The target is an IDEAL domain-containing protein from Brevibacillus, with the sequence: MKINRGSVLSKEYFLAYIKHIMLVFQLNVEEAKRKTEDQLFRGNMYAYGEETRDNFLKAFDELKLRFK

The starting binder is an antibody Fv: VH: QVQLVESGGGVVRPGRSLRLSCAASGFTFSNYNMNWVRQAPGKGLEWVAYITNKRNNKYYRDSVKGRFTISRDDSKNTLYLQMNSLRTEDTAVYYCARLNISSNSGSGGGLGMDVWGLGTTVTVSS VL: DIVMTQSPLSLSVTPGEPASISCRSSQSSDDSDSYVAVDWYLQKPGHSPQLLIYLTLKRASGVPDRFSGSGSGTEYTLKISRVEAEDVGVYYCMQVTDLPFTFGQGTKLEIK

The site is largely helical, mixing nonpolar and aromatic target residues such as Tyr13, Ala16, Leu23 and Val24 with polar ones such as Lys19 and His20. Binder residues are labelled heavy or light, and numbering is sequential along each chain. All structures and outcomes here come from computation rather than measurement. Each variant is compared with the reference, the best design so far.

## Variant 1: light Lys58

With phenylalanine in place of light Lys58, the binder's predicted hold on the target tightens greatly. The starting design cannot be placed reliably on the target, whereas the new ring in CDR-L2 rests against target Met1, Ile3 and Leu40. This nonpolar patch probably suits an aromatic ring better than a charged amine. The variant becomes the reference.

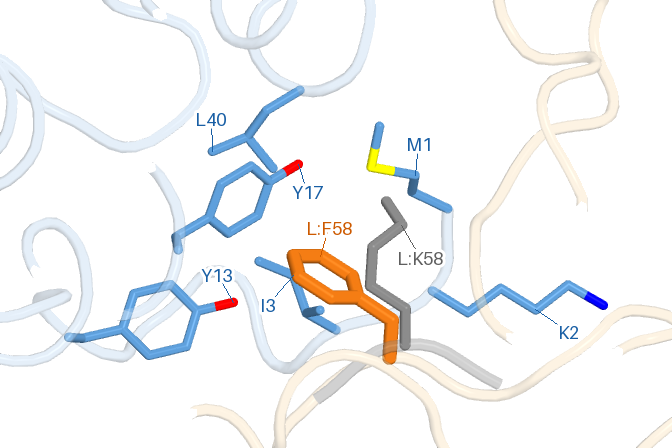
Light Lys58 (gray) and its replacement phenylalanine (orange), with target residues including Met1, Ile3 and Leu40 (blue). In every panel, a dashed line is a polar contact in that particular model; some don't hold up in repeat predictions, and the text doesn't count them.

## Variant 2: light Val36 and Val96

With tyrosine in place of light Val36 and histidine in place of light Val96, the binder is expected to fall far short of the reference. Light Val36 in CDR-L1 only grazes target Ala16, while light Val96 in CDR-L3 lies against target His20 and hydrogen-bonds to it through the backbone. After the swaps, no reliable binding arrangement emerges. Either ring might crowd the interface, and both are dropped.

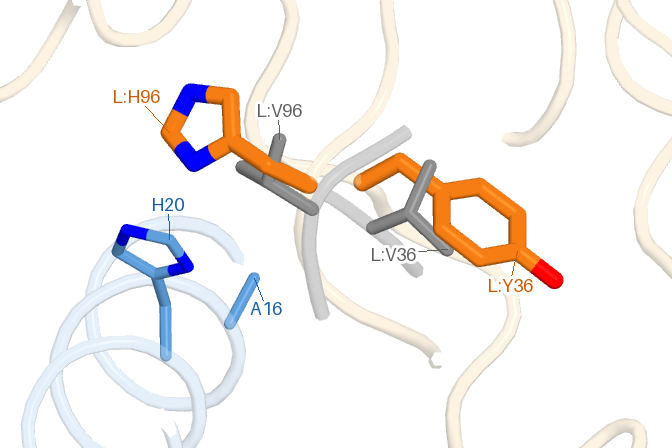
Tyrosine at light 36 and histidine at light 96, with target Ala16 and His20.

## Variant 3: light Ala37

With glycine in place of light Ala37, the modelled binder appears to bind less tightly. The alanine's methyl group in CDR-L1 touches target Ala16, but glycine makes no lasting contact. Light Thr97 also loses target Lys19, although contacts form elsewhere with target Tyr13 and Tyr17. Lost packing or a more flexible backbone could be responsible, and alanine stays.

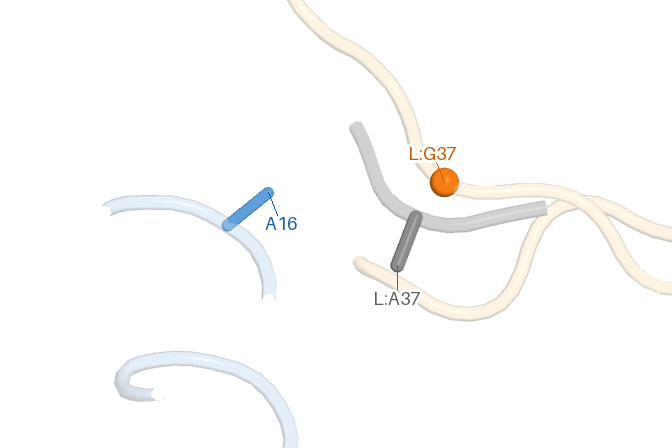
Glycine in place of light Ala37, with target Ala16.

## Variant 4: light Val96

Arginine in place of light Val96 is predicted to make a far looser binder. Where valine fits against target His20, arginine leaves the complex without a dependable structure, so valine is kept. Together with the histidine variant, this suggests that the position has little room for large polar side chains.

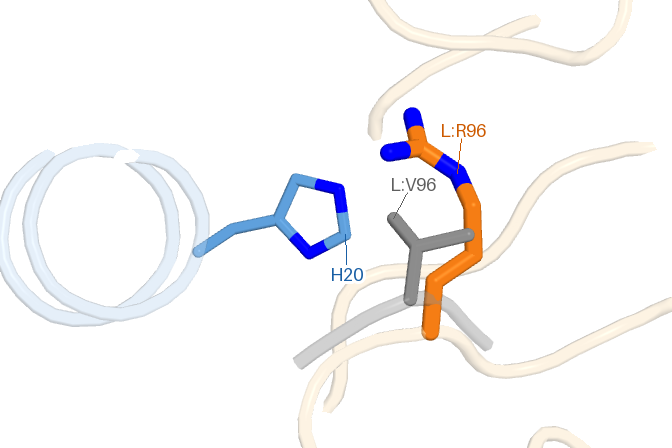
Arginine in place of light Val96, with target His20.

## Variant 5: heavy Asn57 and light Ala37

The model suggests that isoleucine in place of heavy Asn57, together with leucine in place of light Ala37, leaves affinity higher than before. In CDR-H2, isoleucine gives up asparagine's hydrogen bond to target Gln26 but still lies against it. Leucine reaches beyond alanine's partner, target Ala16, to Tyr13, Tyr17 and His20 on the same helix face. Elsewhere, heavy Tyr59 meets target Leu23 and light Leu55 leaves target His20.

Better filling of this face would fit the poor result with glycine, though neither swap is tested alone. Both enter the reference.

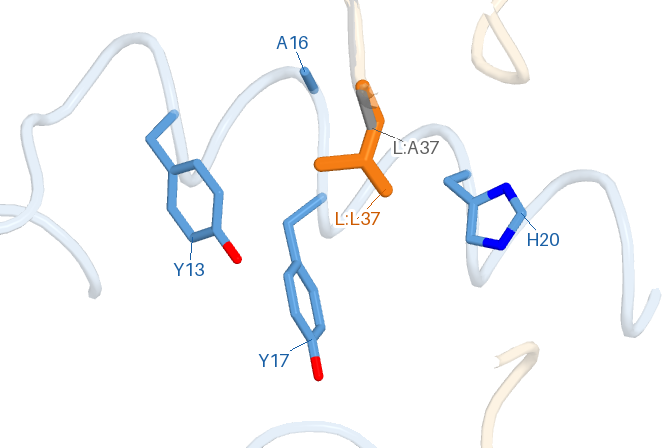
Leucine in place of light Ala37, with target Tyr13, Ala16, Tyr17 and His20.

## Variant 6: heavy Asn100

Given aspartate in place of heavy Asn100, the binder is predicted to bind more readily. Neither side chain at this CDR-H3 position touches the target consistently. Heavy Thr52 gains contact with target Gln26, while heavy Tyr50 loses its hydrogen bond and packing with target Val24, and light Asp33 loses its salt bridge to target Lys19. These changes do not explain the gain. The aspartate is carried forward.

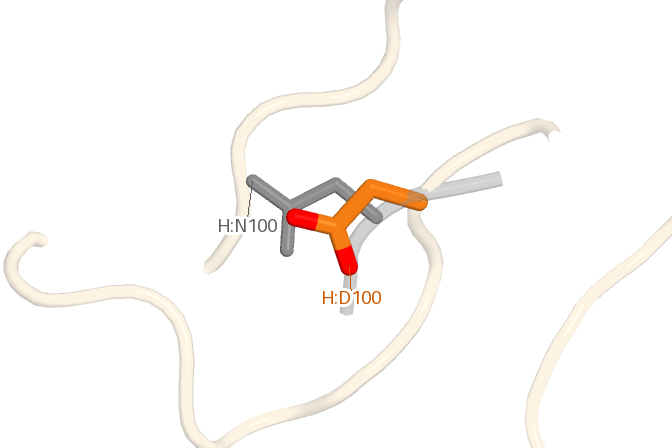
Aspartate in place of heavy Asn100, with no target residue near enough to draw.

## Variant 7: heavy Tyr50

With phenylalanine in place of heavy Tyr50, the computed hold is about unchanged. Either ring in CDR-H2 merely brushes target Val24, so the hydroxyl seems to contribute little in this reference, which is retained.

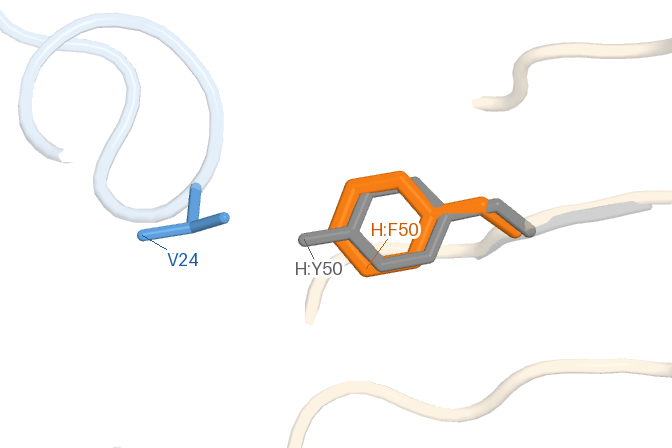
Phenylalanine in place of heavy Tyr50, with target Val24.

## Variant 8: heavy Asn33 and Ser107

Carrying glycine in place of heavy Asn33 and tyrosine in place of heavy Ser107, the binder is expected to track the reference closely. Glycine removes a CDR-H1 hydrogen bond to the backbone of target Val24, while tyrosine in CDR-H3 keeps serine's contact with target Met1. Heavy Tyr50 and heavy Arg55 gain hydrogen bonds to the target backbone at Val24 and Phe25, perhaps offsetting that loss and some lost packing elsewhere. Neither swap is kept.

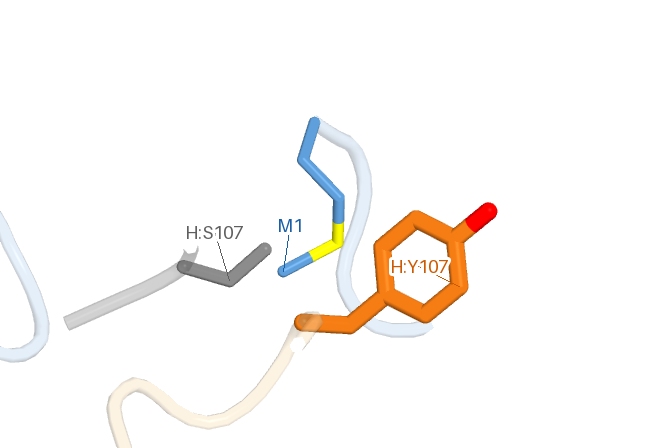
Tyrosine in place of heavy Ser107 beside target Met1, with the old binder overlaid on the new pose.

## Variant 9: light Thr97

With isoleucine in place of light Thr97, the modelled binder appears to bind much less tightly. Both CDR-L3 side chains lie against target Ala16 and Lys19. Elsewhere, packing is lost at target Lys2, Leu23 and Gln26, while polar contacts form with target Lys19 and Gln39. Threonine's smaller size or hydroxyl may suit the neighbouring lysine, but the contacts do not account for so large a drop. Threonine stays.

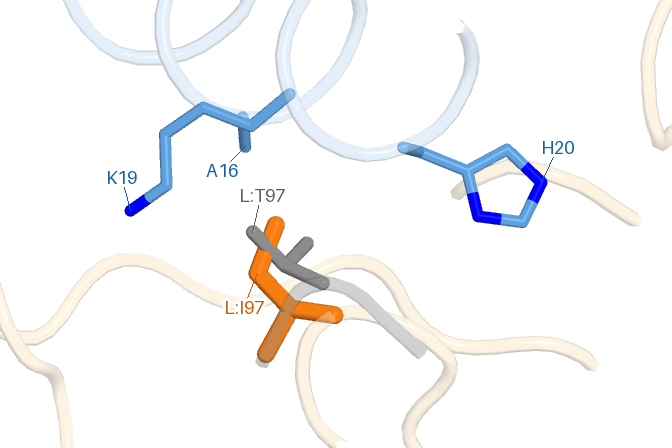
Isoleucine in place of light Thr97, with target Ala16, Lys19 and His20.

## Variant 10: heavy Ile101 and Ser107

Tyrosines in place of heavy Ile101 and heavy Ser107 are predicted to make a looser binder. The isoleucine in CDR-H3 nestles against target Val24 and Phe25, whereas its replacement finds no steady partner. Heavy residue 107 leaves target Met1 and only skims target Lys35. Since variant 8 tolerates that second tyrosine, suspicion falls on losing the isoleucine, although no variant isolates it. The reference stands.

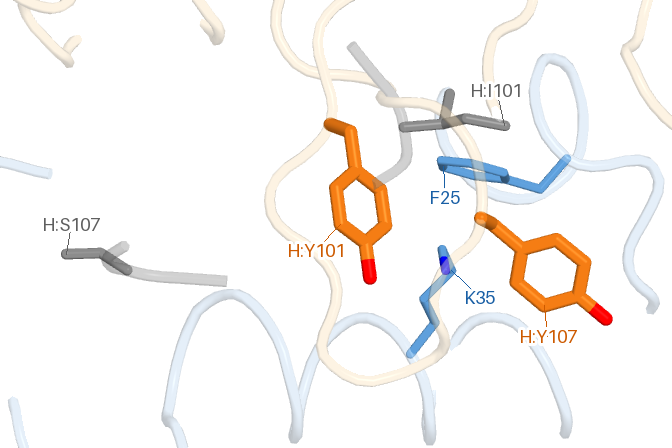
Tyrosines at heavy 101 and 107 with target Phe25 and Lys35, the old binder overlaid on the new pose.

## Variant 11: light Leu57

The model suggests that aspartate in place of light Leu57 leaves affinity far lower. Leucine in CDR-L2 leans on target Tyr13, and aspartate loses this contact. A short, charged side chain is probably a poor partner for the aromatic ring, and the swap is discarded.

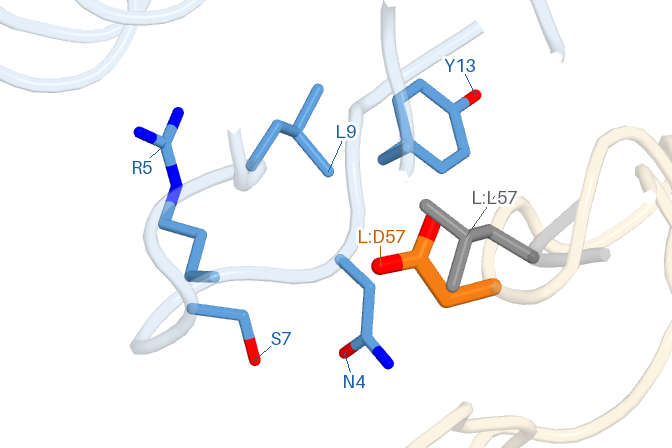
Aspartate in place of light Leu57, with target residues including Arg5, Leu9 and Tyr13.

## Variant 12: light Leu57 again

Given proline in place of light Leu57, the binder is predicted to bind less readily. Proline is nonpolar and still touches target Tyr13, which may be why it costs less than aspartate. Its rigid ring may nevertheless disturb the loop: among other changes, neighbouring light Phe58 loses target Lys2. Leucine remains.

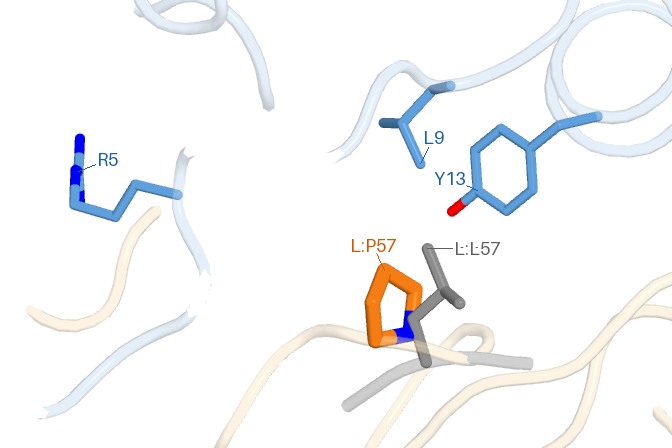
Proline in place of light Leu57, with target Arg5, Leu9 and Tyr13.

## Variant 13: heavy Arg55

With glutamine in place of heavy Arg55, the predicted hold is essentially unchanged. Both side chains in CDR-H2 only just reach target Gln26, so the positive charge seems dispensable. The reference stays as it is.

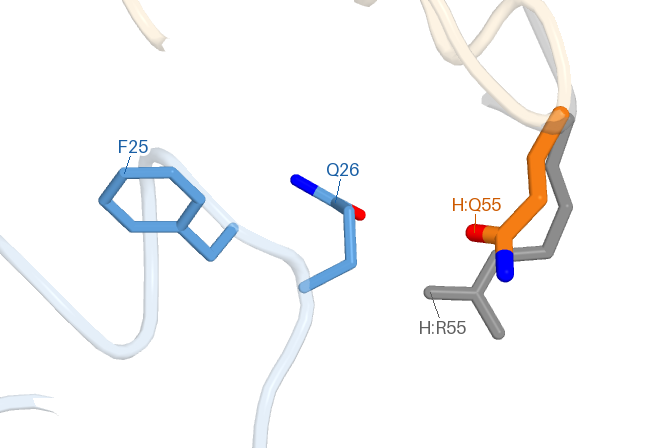
Glutamine in place of heavy Arg55, with target Phe25 and Gln26.

## Variant 14: heavy Thr52 and light Phe101

With serine in place of heavy Thr52 and valine in place of light Phe101, the binder is expected to underperform the reference by a wide margin. Threonine in CDR-H2 contacts target Gln26, and phenylalanine in CDR-L3 contacts target Leu23. Both smaller replacements lose touch, presumably for lack of reach, and new polar contacts with target Val24 and Lys19 do not compensate. The cost cannot be divided between the swaps, and both are dropped.

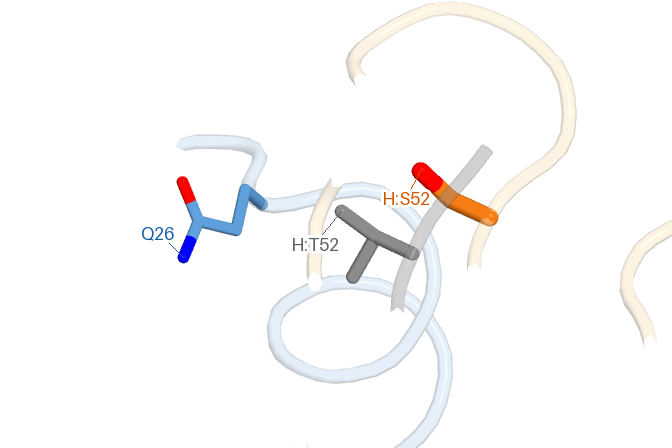
Serine in place of heavy Thr52, with target Gln26.

## Variant 15: heavy Arg55 again

Tyrosine in place of heavy Arg55 is predicted to make the binder neither much tighter nor much looser. The ring settles against target Gln26, which arginine hardly reaches, so an added contact need not bring a gain. The swap is not adopted.

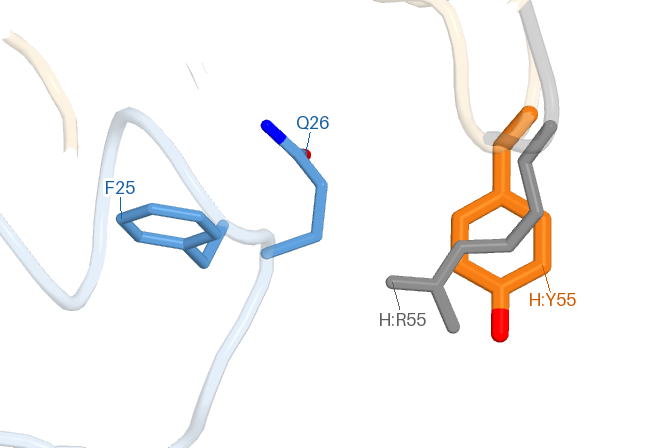
Tyrosine in place of heavy Arg55, with target Phe25 and Gln26.

## Variant 16: light Leu99

The model suggests that tryptophan in place of light Leu99 leaves affinity lower. Either CDR-L3 residue touches target Leu23, but with tryptophan the binder shifts. Heavy Tyr59 and light Phe101 both lose that leucine, while contacts appear at target Tyr17 and Val24. The bulky indole probably displaces its neighbours, and it is not kept.

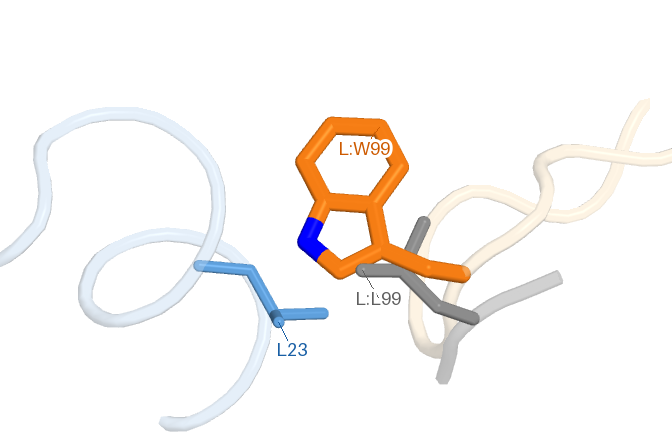
Tryptophan in place of light Leu99, with target Leu23.

## The resulting design

The best design is variant 6, which carries light Phe58, light Leu37, heavy Ile57 and heavy Asp100. It is predicted to bind far better than the start, with moderate confidence in the modelled interface.

Its sequence is: VH: QVQLVESGGGVVRPGRSLRLSCAASGFTFSNYNMNWVRQAPGKGLEWVAYITNKRNIKYYRDSVKGRFTISRDDSKNTLYLQMNSLRTEDTAVYYCARLDISSNSGSGGGLGMDVWGLGTTVTVSS VL: DIVMTQSPLSLSVTPGEPASISCRSSQSSDDSDSYVLVDWYLQKPGHSPQLLIYLTLFRASGVPDRFSGSGSGTEYTLKISRVEAEDVGVYYCMQVTDLPFTFGQGTKLEIK

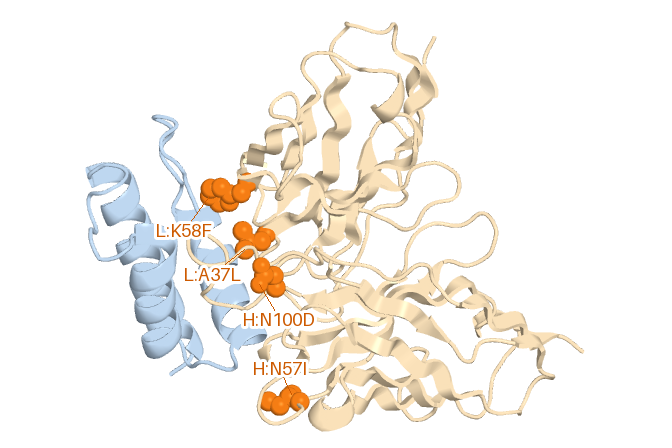
The final complex, with the target pale blue, the binder pale orange and side chains that differ from the start as orange spheres.

## What this target wants

The predictions favor well-fitted nonpolar side chains, especially on the light chain. The clearest cases are phenylalanine at light 58, by target Met1 and Ile3, and leucine at light 57, against target Tyr13. In CDR-L3 they favor compact light Val96 at target His20, small polar light Thr97 at target Ala16 and Lys19, and medium-sized light Leu99 at target Leu23.

Paired swaps give less direct support to light Leu37 along the helix face, light Phe101 at target Leu23, heavy Ile101 at target Val24 and Phe25, and heavy Thr52 and Ile57 at target Gln26. Aspartate is favored at heavy 100 without an evident contact, while heavy 50 and 55 tolerate the swaps tried.

The predictions disfavor charge at the nonpolar contacts, proline at light 57, extra bulk at light 96, 97 and 99, and trimming a side chain out of reach of the target, as glycine does at light 37.